# Reading a minibinder interface on a putative nucleotidyltransferase

The target is a putative nucleotidyltransferase from Oscillatoriaceae; the chain shown may be one domain of it.

Target sequence: MNELPLTELSTVAPQLHGKIPELKLLILFGSRARGDFQAQSDWDFAVLSDEKLNENSLKNNFHLTLETSNFLSELLGISSDKLDIVQLNRAGALISHFVARDGKLVYERETGEFERFCHRALLEKSDLQKIHHENLTTVHQFLNRWRA

Starting binder sequence, 94 residues: SKSLAEELEELLKKIAEKEEKNSPSSKEVDPFSSDSARLVAHLLIAEIEKALKDPNLSPEKRKEFEEALKFLKENFPGSSDSVYSAEYPKKELS

Structure prediction before any mutation:
Amino acid sequence: MNELPLTELSTVAPQLHGKIPELKLLILFGSRARGDFQAQSDWDFAVLSDEKLNENSLKNNFHLTLETSNFLSELLGISSDKLDIVQLNRAGALISHFVARDGKLVYERETGEFERFCHRALLEKSDLQKIHHENLTTVHQFLNRWRA
Amino acid sequence: SKSLAEELEELLKKIAEKEEKNSPSSKEVDPFSSDSARLVAHLLIAEIEKALKDPNLSPEKRKEFEEALKFLKENFPGSSDSVYSAEYPKKELS
């Protein structure tokens, strides 16, 4: 997290617990976490929510995303339209894998939450290739029908 | 009858619905917030850009692909490079 101020993050982590009690994980991923970003690159963050605290999951997931986006926008001094937040509770296998592979932990509510997420989210190389092949086949079949 | 944009939205909705099978929701799925649909949308962008380089593409199909490309980029902003990595090299996507 070369571009994220670690000292400021440790100072604000207690605020996350009080402000967003349902937040279990906040993870930076994508090019900003890998270090291969460009100046205009989005900031990709992933969140995991505690669904026991979310009686209406859809409504509460919107609130979690909005509160987290506001917190990060203020912390990083960037527009919210440069933030992309992935909700891990509903994320597909491929994006969850990239979060686990590239992710830099920003906040975990309880020790070990990030490790347990990574354990369940990391895919074998063959599974990654199969998912990519299936997606590409879907795309080609769709475009070929349209061309015909 | 259906436009390319309408067919694209239906495809992306089906992909998003497949991702949501562990969800308790039975409500309409928003394809623009689905991570699986986003990944497929970026593959579509790459393949449409490749198709637009074909000189034999009819003017009617070219216009439809250009409109589809605009639709996809407007609804799935951001670079696929910001999320994807070397495990998805550009030559496999292009």

The structures are computed models and the binding outcomes are judged from those models; nothing here was measured in the laboratory.

## Helix 2 beside L94 and I95

The first variant carried L39I. L39 sits in the binder's helix 2, where it packed against the target's L94. Predicted binding was essentially unchanged, and the parent sequence stayed as it was. I39 kept L94 and also reached the target's I95, while the binder's D35 lost its contact with V86. Leucine and isoleucine are equally greasy and similar in size, which probably explains the small effect.

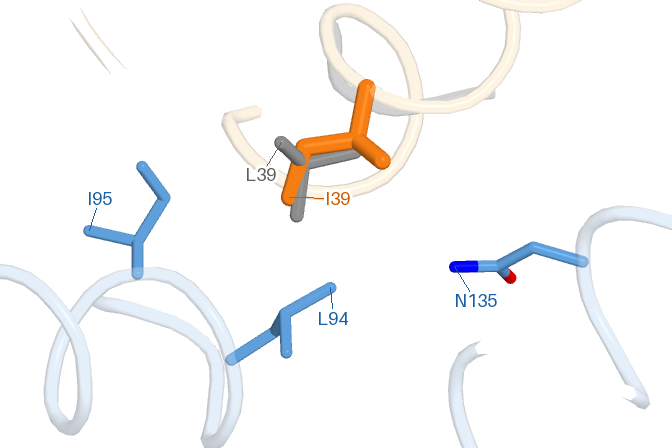
Close-up of L39I with the old side chain in gray, the new one in orange and the target's L94, I95 and N135 in blue. Throughout, dashed lines are the polar contacts of just the one model drawn; the description keeps to bonds found in a majority of the models.

## Helices 1 and 2 along the target's C-terminal helices

The next variant joined two mutations, E7I/L43H. In helix 1, E7 lay against the target's F142 and W146; in helix 2, L43 packed on N135, L136 and V139. The variant ranked far worse and was dropped. The model did not settle on a trustworthy placement, so no new contacts can be read. Putting a polar histidine where leucine met L136 and V139 may have hurt, but the pair cannot be separated.

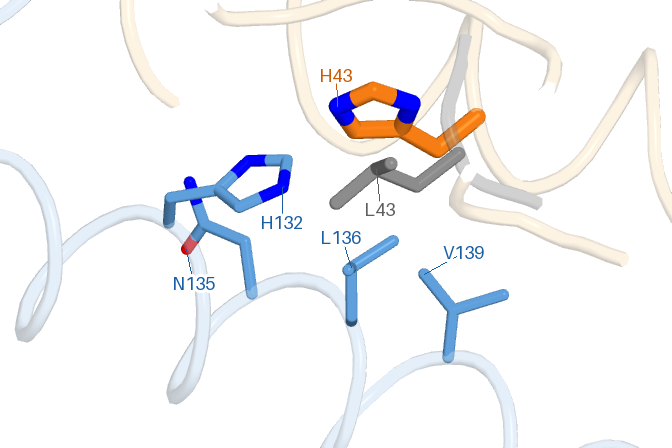
Close-up of L43H, with the target's H132, N135, L136 and V139.

S36L/E47D also changed helix 2 twice. S36 had no lasting contact with the target, whereas E47 packed on L136, V139 and H140 and hydrogen-bonded to H140. The predicted effect was strongly negative, and the parent sequence was kept. Again the binder's placement was too uncertain to interpret. Aspartate keeps the negative charge on a shorter side chain, so a weakened reach to H140 is possible, though S36L could equally be responsible.

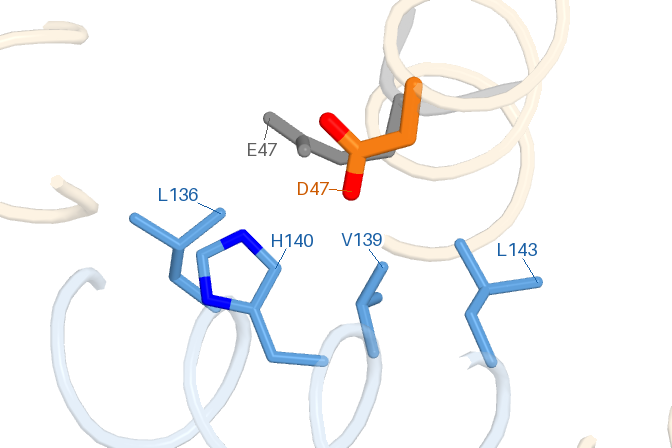
Close-up of E47D, the variant laid onto the earlier design's pose, with the target's L136, V139, H140 and L143.

A51I enlarged a small side chain further along helix 2. A51 had only grazed the target's R147. The variant came out level with the parent sequence, which was retained. I51 now packed on L143 and R147, and the binder's D54 formed a salt bridge with R147. Against that, K61 lost its packing on R147, V83 its contact with F29, and E87 its salt bridge with R101. These gains and losses may have roughly cancelled.

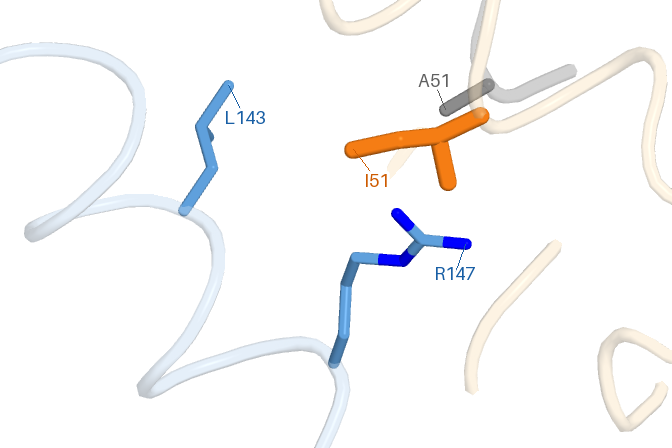
Close-up of A51I, the old binder laid onto the new pose, with the target's L143 and R147.

E7K/R38T returned to helix 1 and added a change in helix 2. E7 packed on the target's F142 and W146, and R38 came only marginally near D84. This pair was expected to hurt, and it was not carried forward. K7 still packed on the same two aromatic residues, so its contacts do not explain the drop. T38 had no lasting contact; losing a positive charge near the negative D84 is one possible cost, but neither mutation was tested alone.

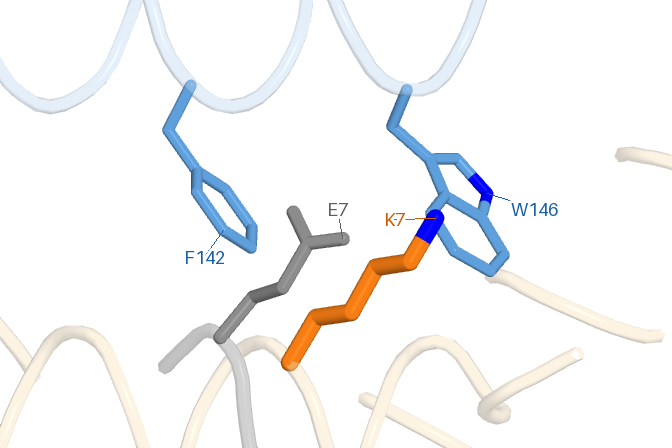
Close-up of E7K, with the target's F142 and W146.

## The loop leading into helix 4

V83P changed the loop just before the binder's helix 4. V83 packed on the target's F29 and F98. The variant came out far ahead in the prediction and became the new parent sequence. P83 held on to F29, gave up F98 and gained D44. Nearby, Y88 now hydrogen-bonded to and packed on R34, although D81 lost its backbone hydrogen bond to R34 and E87 its salt bridge with R101. Proline is more rigid than valine, so it may have steadied the loop in a favorable shape.

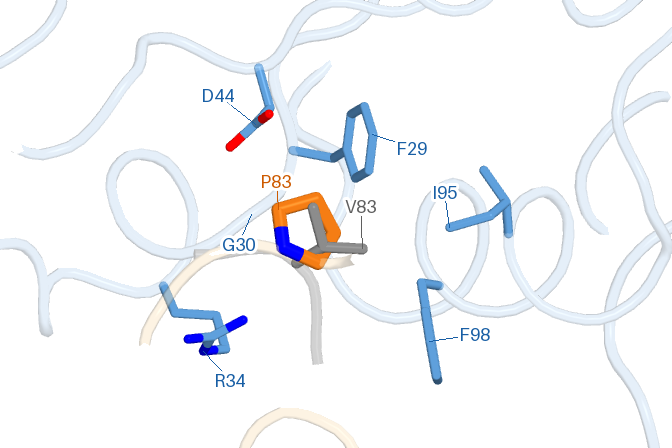
Close-up of V83P, with the target's F29, G30, R34, D44, I95 and F98.

## Y88 and D81 around R34 and S31

Y88F, in helix 4, removed only a hydroxyl group. In the new parent sequence, Y88 hydrogen-bonded to the target's R34 and D102 and packed on R34 and F98. Predicted binding was greatly reduced, so Y88 was kept. F88 turned up against L128, Q129 and H132 instead, and the binder's E92 lost its contacts with H97, R101 and L128. Phenylalanine cannot replace the hydroxyl's hydrogen bonds, a likely part of the loss.

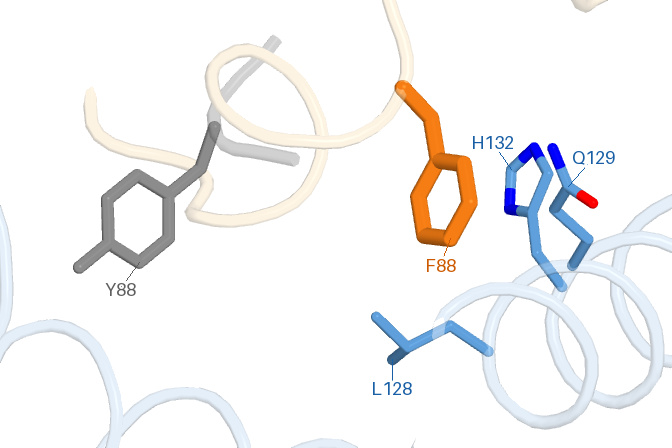
Close-up of Y88F, the old binder laid onto the new pose, with the target's L128, Q129 and H132.

D81Q altered the loop at the other side of P83. D81 hydrogen-bonded to the target's S31 and S41 and also packed on S31. The variant ranked far worse, and D81 stayed. Q81 still packed on S31, but both hydrogen bonds were gone, as was the one between Y88 and R34. Glutamine is polar but longer and uncharged, so it probably could not stand in for the compact, negative aspartate.

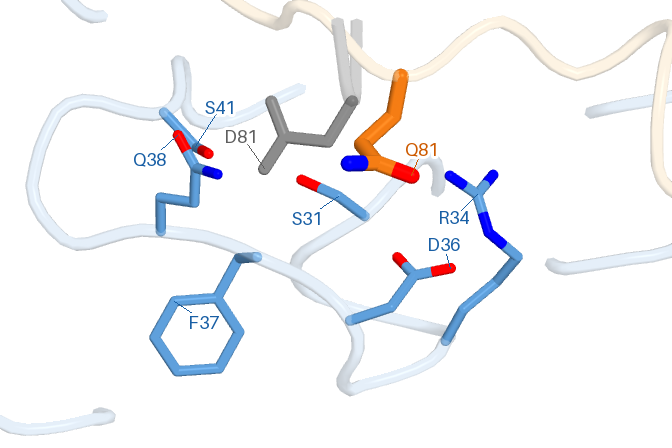
Close-up of D81Q, with the target's S31, R34, D36, F37, Q38 and S41.

## Greasy and charged positions on helices 1 and 2

L8R placed a long, positively charged side chain in helix 1, where L8 had packed on the target's F142. The predicted effect was severe and negative, and the mutation was rejected. No dependable placement emerged for the variant, leaving its contacts unknown. A charge is costly to bury against a greasy surface, which is the likely problem.

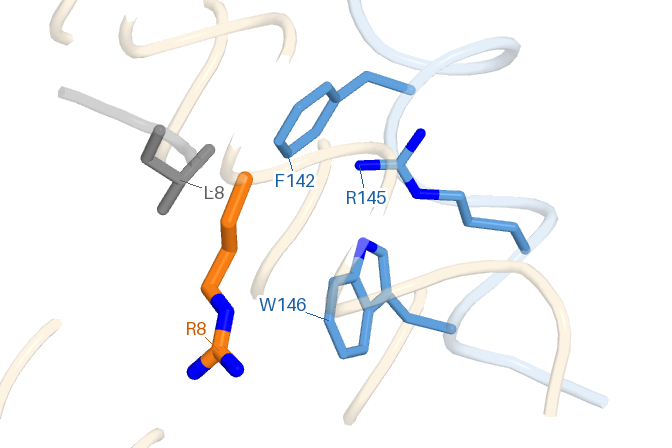
Close-up of L8R, the variant laid onto the earlier design's pose, with the target's F142, R145 and W146.

D35W put the bulkiest natural side chain into helix 2. D35 had been packing on the target's A91 and I95. The variant fell behind the parent sequence, which remained in place. W35 touched more of the target, namely F29, D44, V86 and I95, yet the binder's pose shifted: P83 lost F29 and D44, and L39 lost I95. The large ring probably displaced neighbors that had been fitting well.

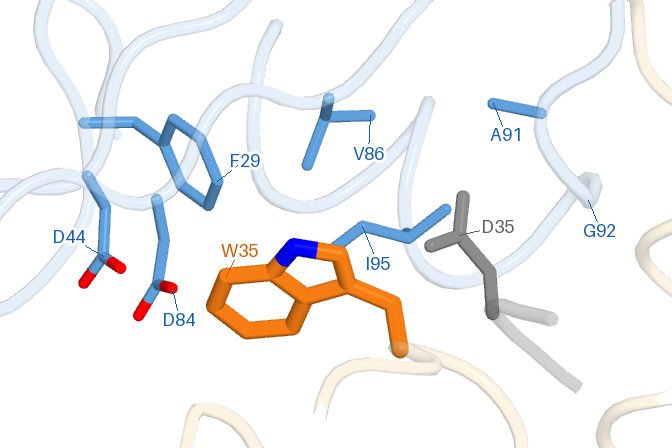
Close-up of D35W, with the target's F29, D44, D84, V86, A91, G92 and I95.

E47V tested position 47 by itself. E47 packed on the target's V139 and H140, hydrogen-bonded to H140 and formed a salt bridge with R147. The variant was predicted to bind less well, so E47 was retained. V47 packed on V139, H140 and L143 but could make neither polar contact. The pose shifted too, and Y88 lost R34 and F98. Losing the glutamate's charge beside R147 is a plausible cause.

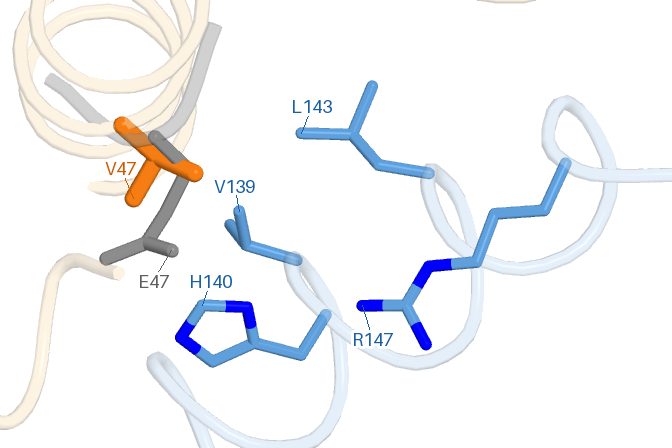
Close-up of E47V, with the target's V139, H140, L143 and R147.

## Helix 4 beside F98

P89L changed the residue next to Y88. P89 packed on the target's F98. The variant ranked better and replaced the parent sequence. L89 kept F98 and added H132, while elsewhere L11 gained T138 and L43 gained H132. Some polar contacts disappeared, including Y88 to D102 and E92 to H97. Leucine's longer, flexible, greasy side chain probably accounts for the wider packing.

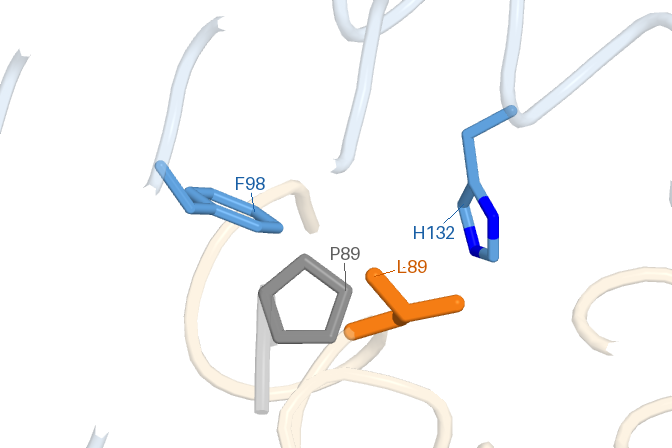
Close-up of P89L, with the target's F98 and H132.

## Helix 2 and helix 4 revisited

D35E/L43H changed two helix 2 positions. D35 packed on the target's A91 and I95, and its side chain hydrogen-bonded to the backbone of G92; L43 packed on H132, N135, L136 and V139. The pair came out behind and was set aside. E35 kept the G92 bond and added one to the backbone of I95, so it was not short of contacts. H43 retained only L136 and V139. Reduced greasy packing at 43 may have mattered, but the pair leaves this unproven.

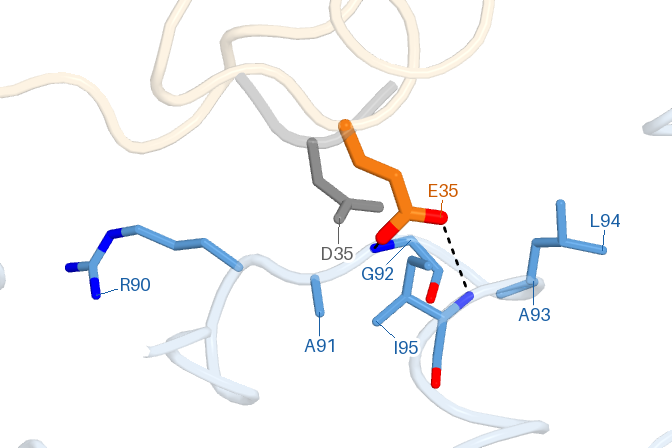
Close-up of D35E, with the target's R90, A91, G92, A93, L94 and I95.

L8H/Y88F combined changes in helices 1 and 4. L8 packed on the target's F142; Y88 hydrogen-bonded to R34 and R101 and packed on R34 and F98. Predicted binding dropped sharply, and neither mutation was adopted. H8 touched L143 instead of F142, and L4 lost F142 as well. F88 still packed on R34 and F98 but without hydrogen bonds. Both the more polar residue at 8 and the missing hydroxyl at 88 are suspects.

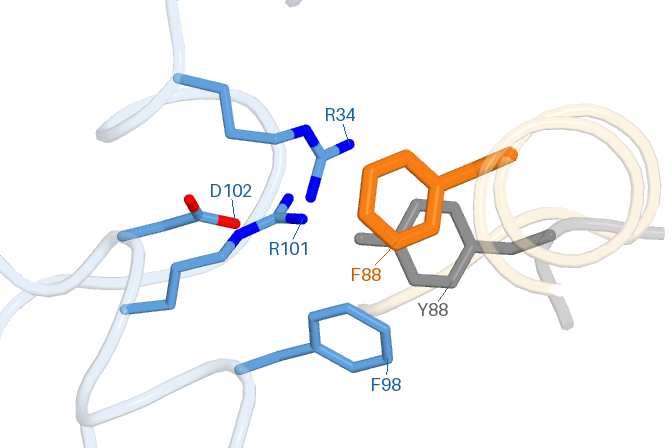
Close-up of Y88F, with the target's R34, F98, R101 and D102.

S36T/Y88K went back to helices 2 and 4. S36 only skimmed the target's G92, while Y88 had the same hydrogen bonds and packing as before. This time there was no clear predicted change, and the parent sequence stood. T36 still just skimmed G92. K88 brought a positive charge close to the positive R34, normally unfavorable, but D81 regained a hydrogen bond to and packing on S31, and L93 gained Q129. Those gains may have compensated; the contacts do not settle it.

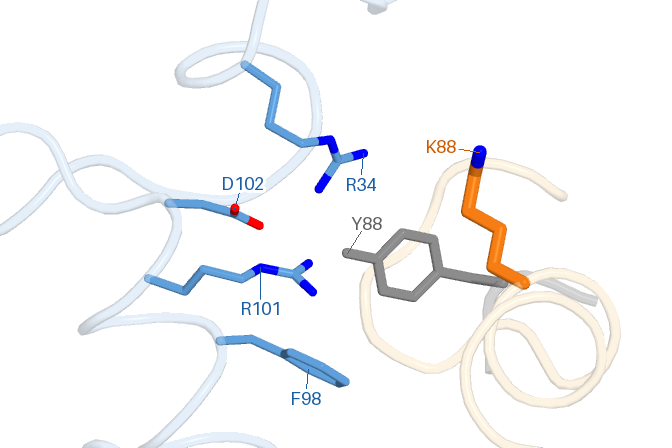
Close-up of Y88K, with the target's R34, F98, R101 and D102.

V40I/L43M exchanged greasy residues for greasy residues in helix 2. V40 packed on the target's N135, and L43 on H132, N135, L136 and V139. The pair ranked about even with the parent sequence, which was kept. I40 added V139; M43 lost H132 but held the other three. Similar greasy character probably preserved most of the fit.

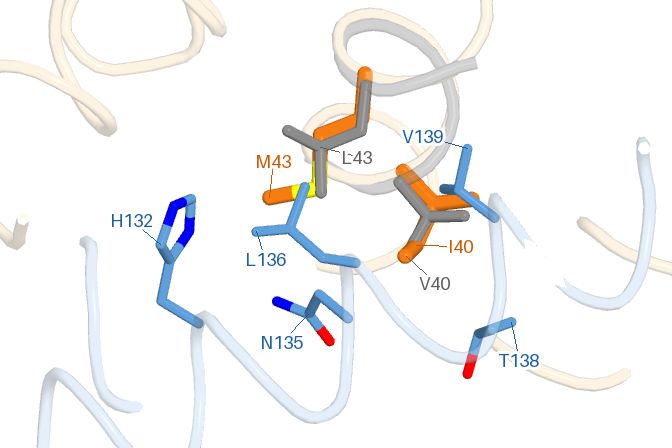
Close-up of V40I/L43M, with the target's H132, N135, L136, T138 and V139.

D35T/L39I paired a smaller, uncharged residue with the isoleucine seen earlier. D35 packed on the target's A91 and I95 and hydrogen-bonded to the G92 backbone; L39 packed on L94 and I95. The variant was expected to help, and it became the parent sequence. T35 kept all of those contacts and added V86, while I39 kept both of its own. Threonine can offer a methyl group and a hydroxyl together, which may suit this mixed surface. L39I had been neutral alone in the starting design, but D35T was never isolated.

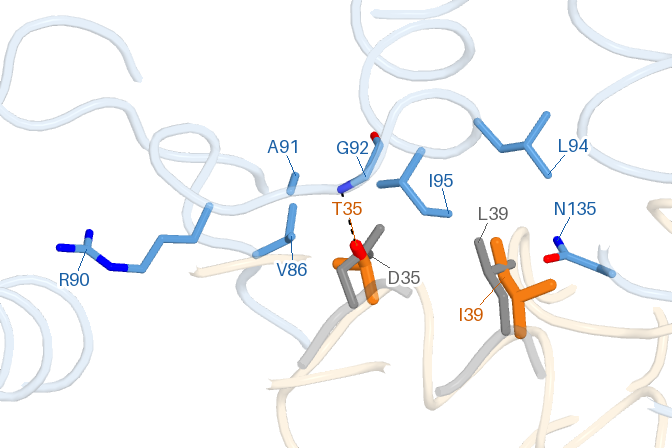
Close-up of D35T/L39I, with the target's V86, R90, A91, G92, L94, I95 and N135.

## The loop after helix 1

K27G removed a whole side chain from the loop between the binder's helices 1 and 2. K27 had no lasting contact with the target. Predicted binding held steady, so the parent sequence was left alone. G27 made no lasting contact either, consistent with a position that contributes little directly.

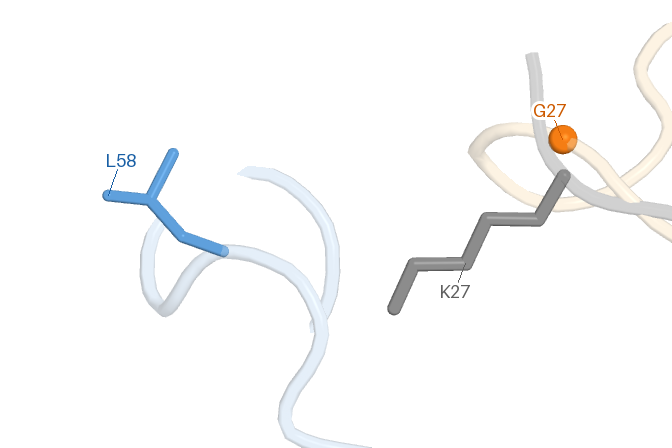
Close-up of K27G, with the target's L58.

The best design overall was therefore the D35T/L39I variant, which also carried V83P and P89L. It was predicted to bind far better than the starting design.

Final binder sequence: SKSLAEELEELLKKIAEKEEKNSPSSKEVDPFSSTSARIVAHLLIAEIEKALKDPNLSPEKRKEFEEALKFLKENFPGSSDSPYSAEYLKKELS

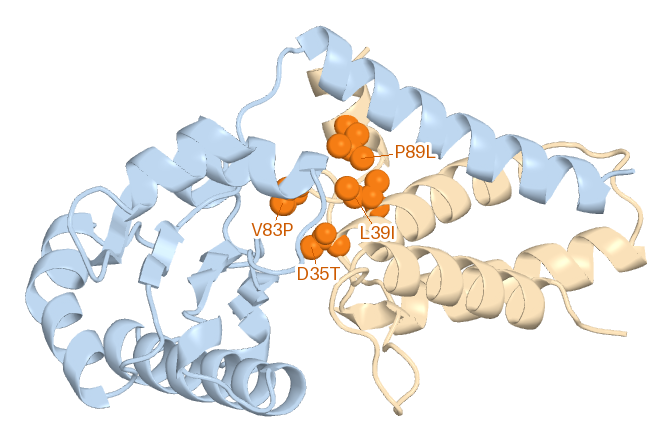
The whole final complex, with the target in pale blue, the binder in pale orange and the side chains that differ from the start as orange spheres.

## What this target wants from a binder

The predictions favor a greasy helix 1 face against the target's F142 and W146. Position 8 should stay greasy: arginine there was strongly unfavorable, and histidine appeared only in a losing pair. Position 7 is less certain, since both of its mutations came with others.

Along helix 2, L43, L44 and I48 cover the target's L136, V139 and L143. Methionine at 43 was tolerated alongside V40I, whereas histidine featured in two losing pairs. E47 is best kept for H140 and R147: valine alone hurt, and the shorter aspartate lost in a pair. Near A91, G92 and I95, position 35 seems to want a modest side chain that is partly polar. Threonine did well together with L39I, and tryptophan was too disruptive. Position 39 accepts leucine or isoleucine.

Around R34 and S31, the predictions favor D81, P83 and a polar residue at 88. Tyrosine makes the clearest contacts there; phenylalanine lost badly alone and in a pair, while lysine was tolerated alongside S36T. Leucine at 89 suits F98 and H132.

What to avoid is charge against the greasy helix 1 contact, the loss of polar groups that meet R34, S31 or H140, and bulk that shifts the whole binder. More contacts did not always mean a better prediction.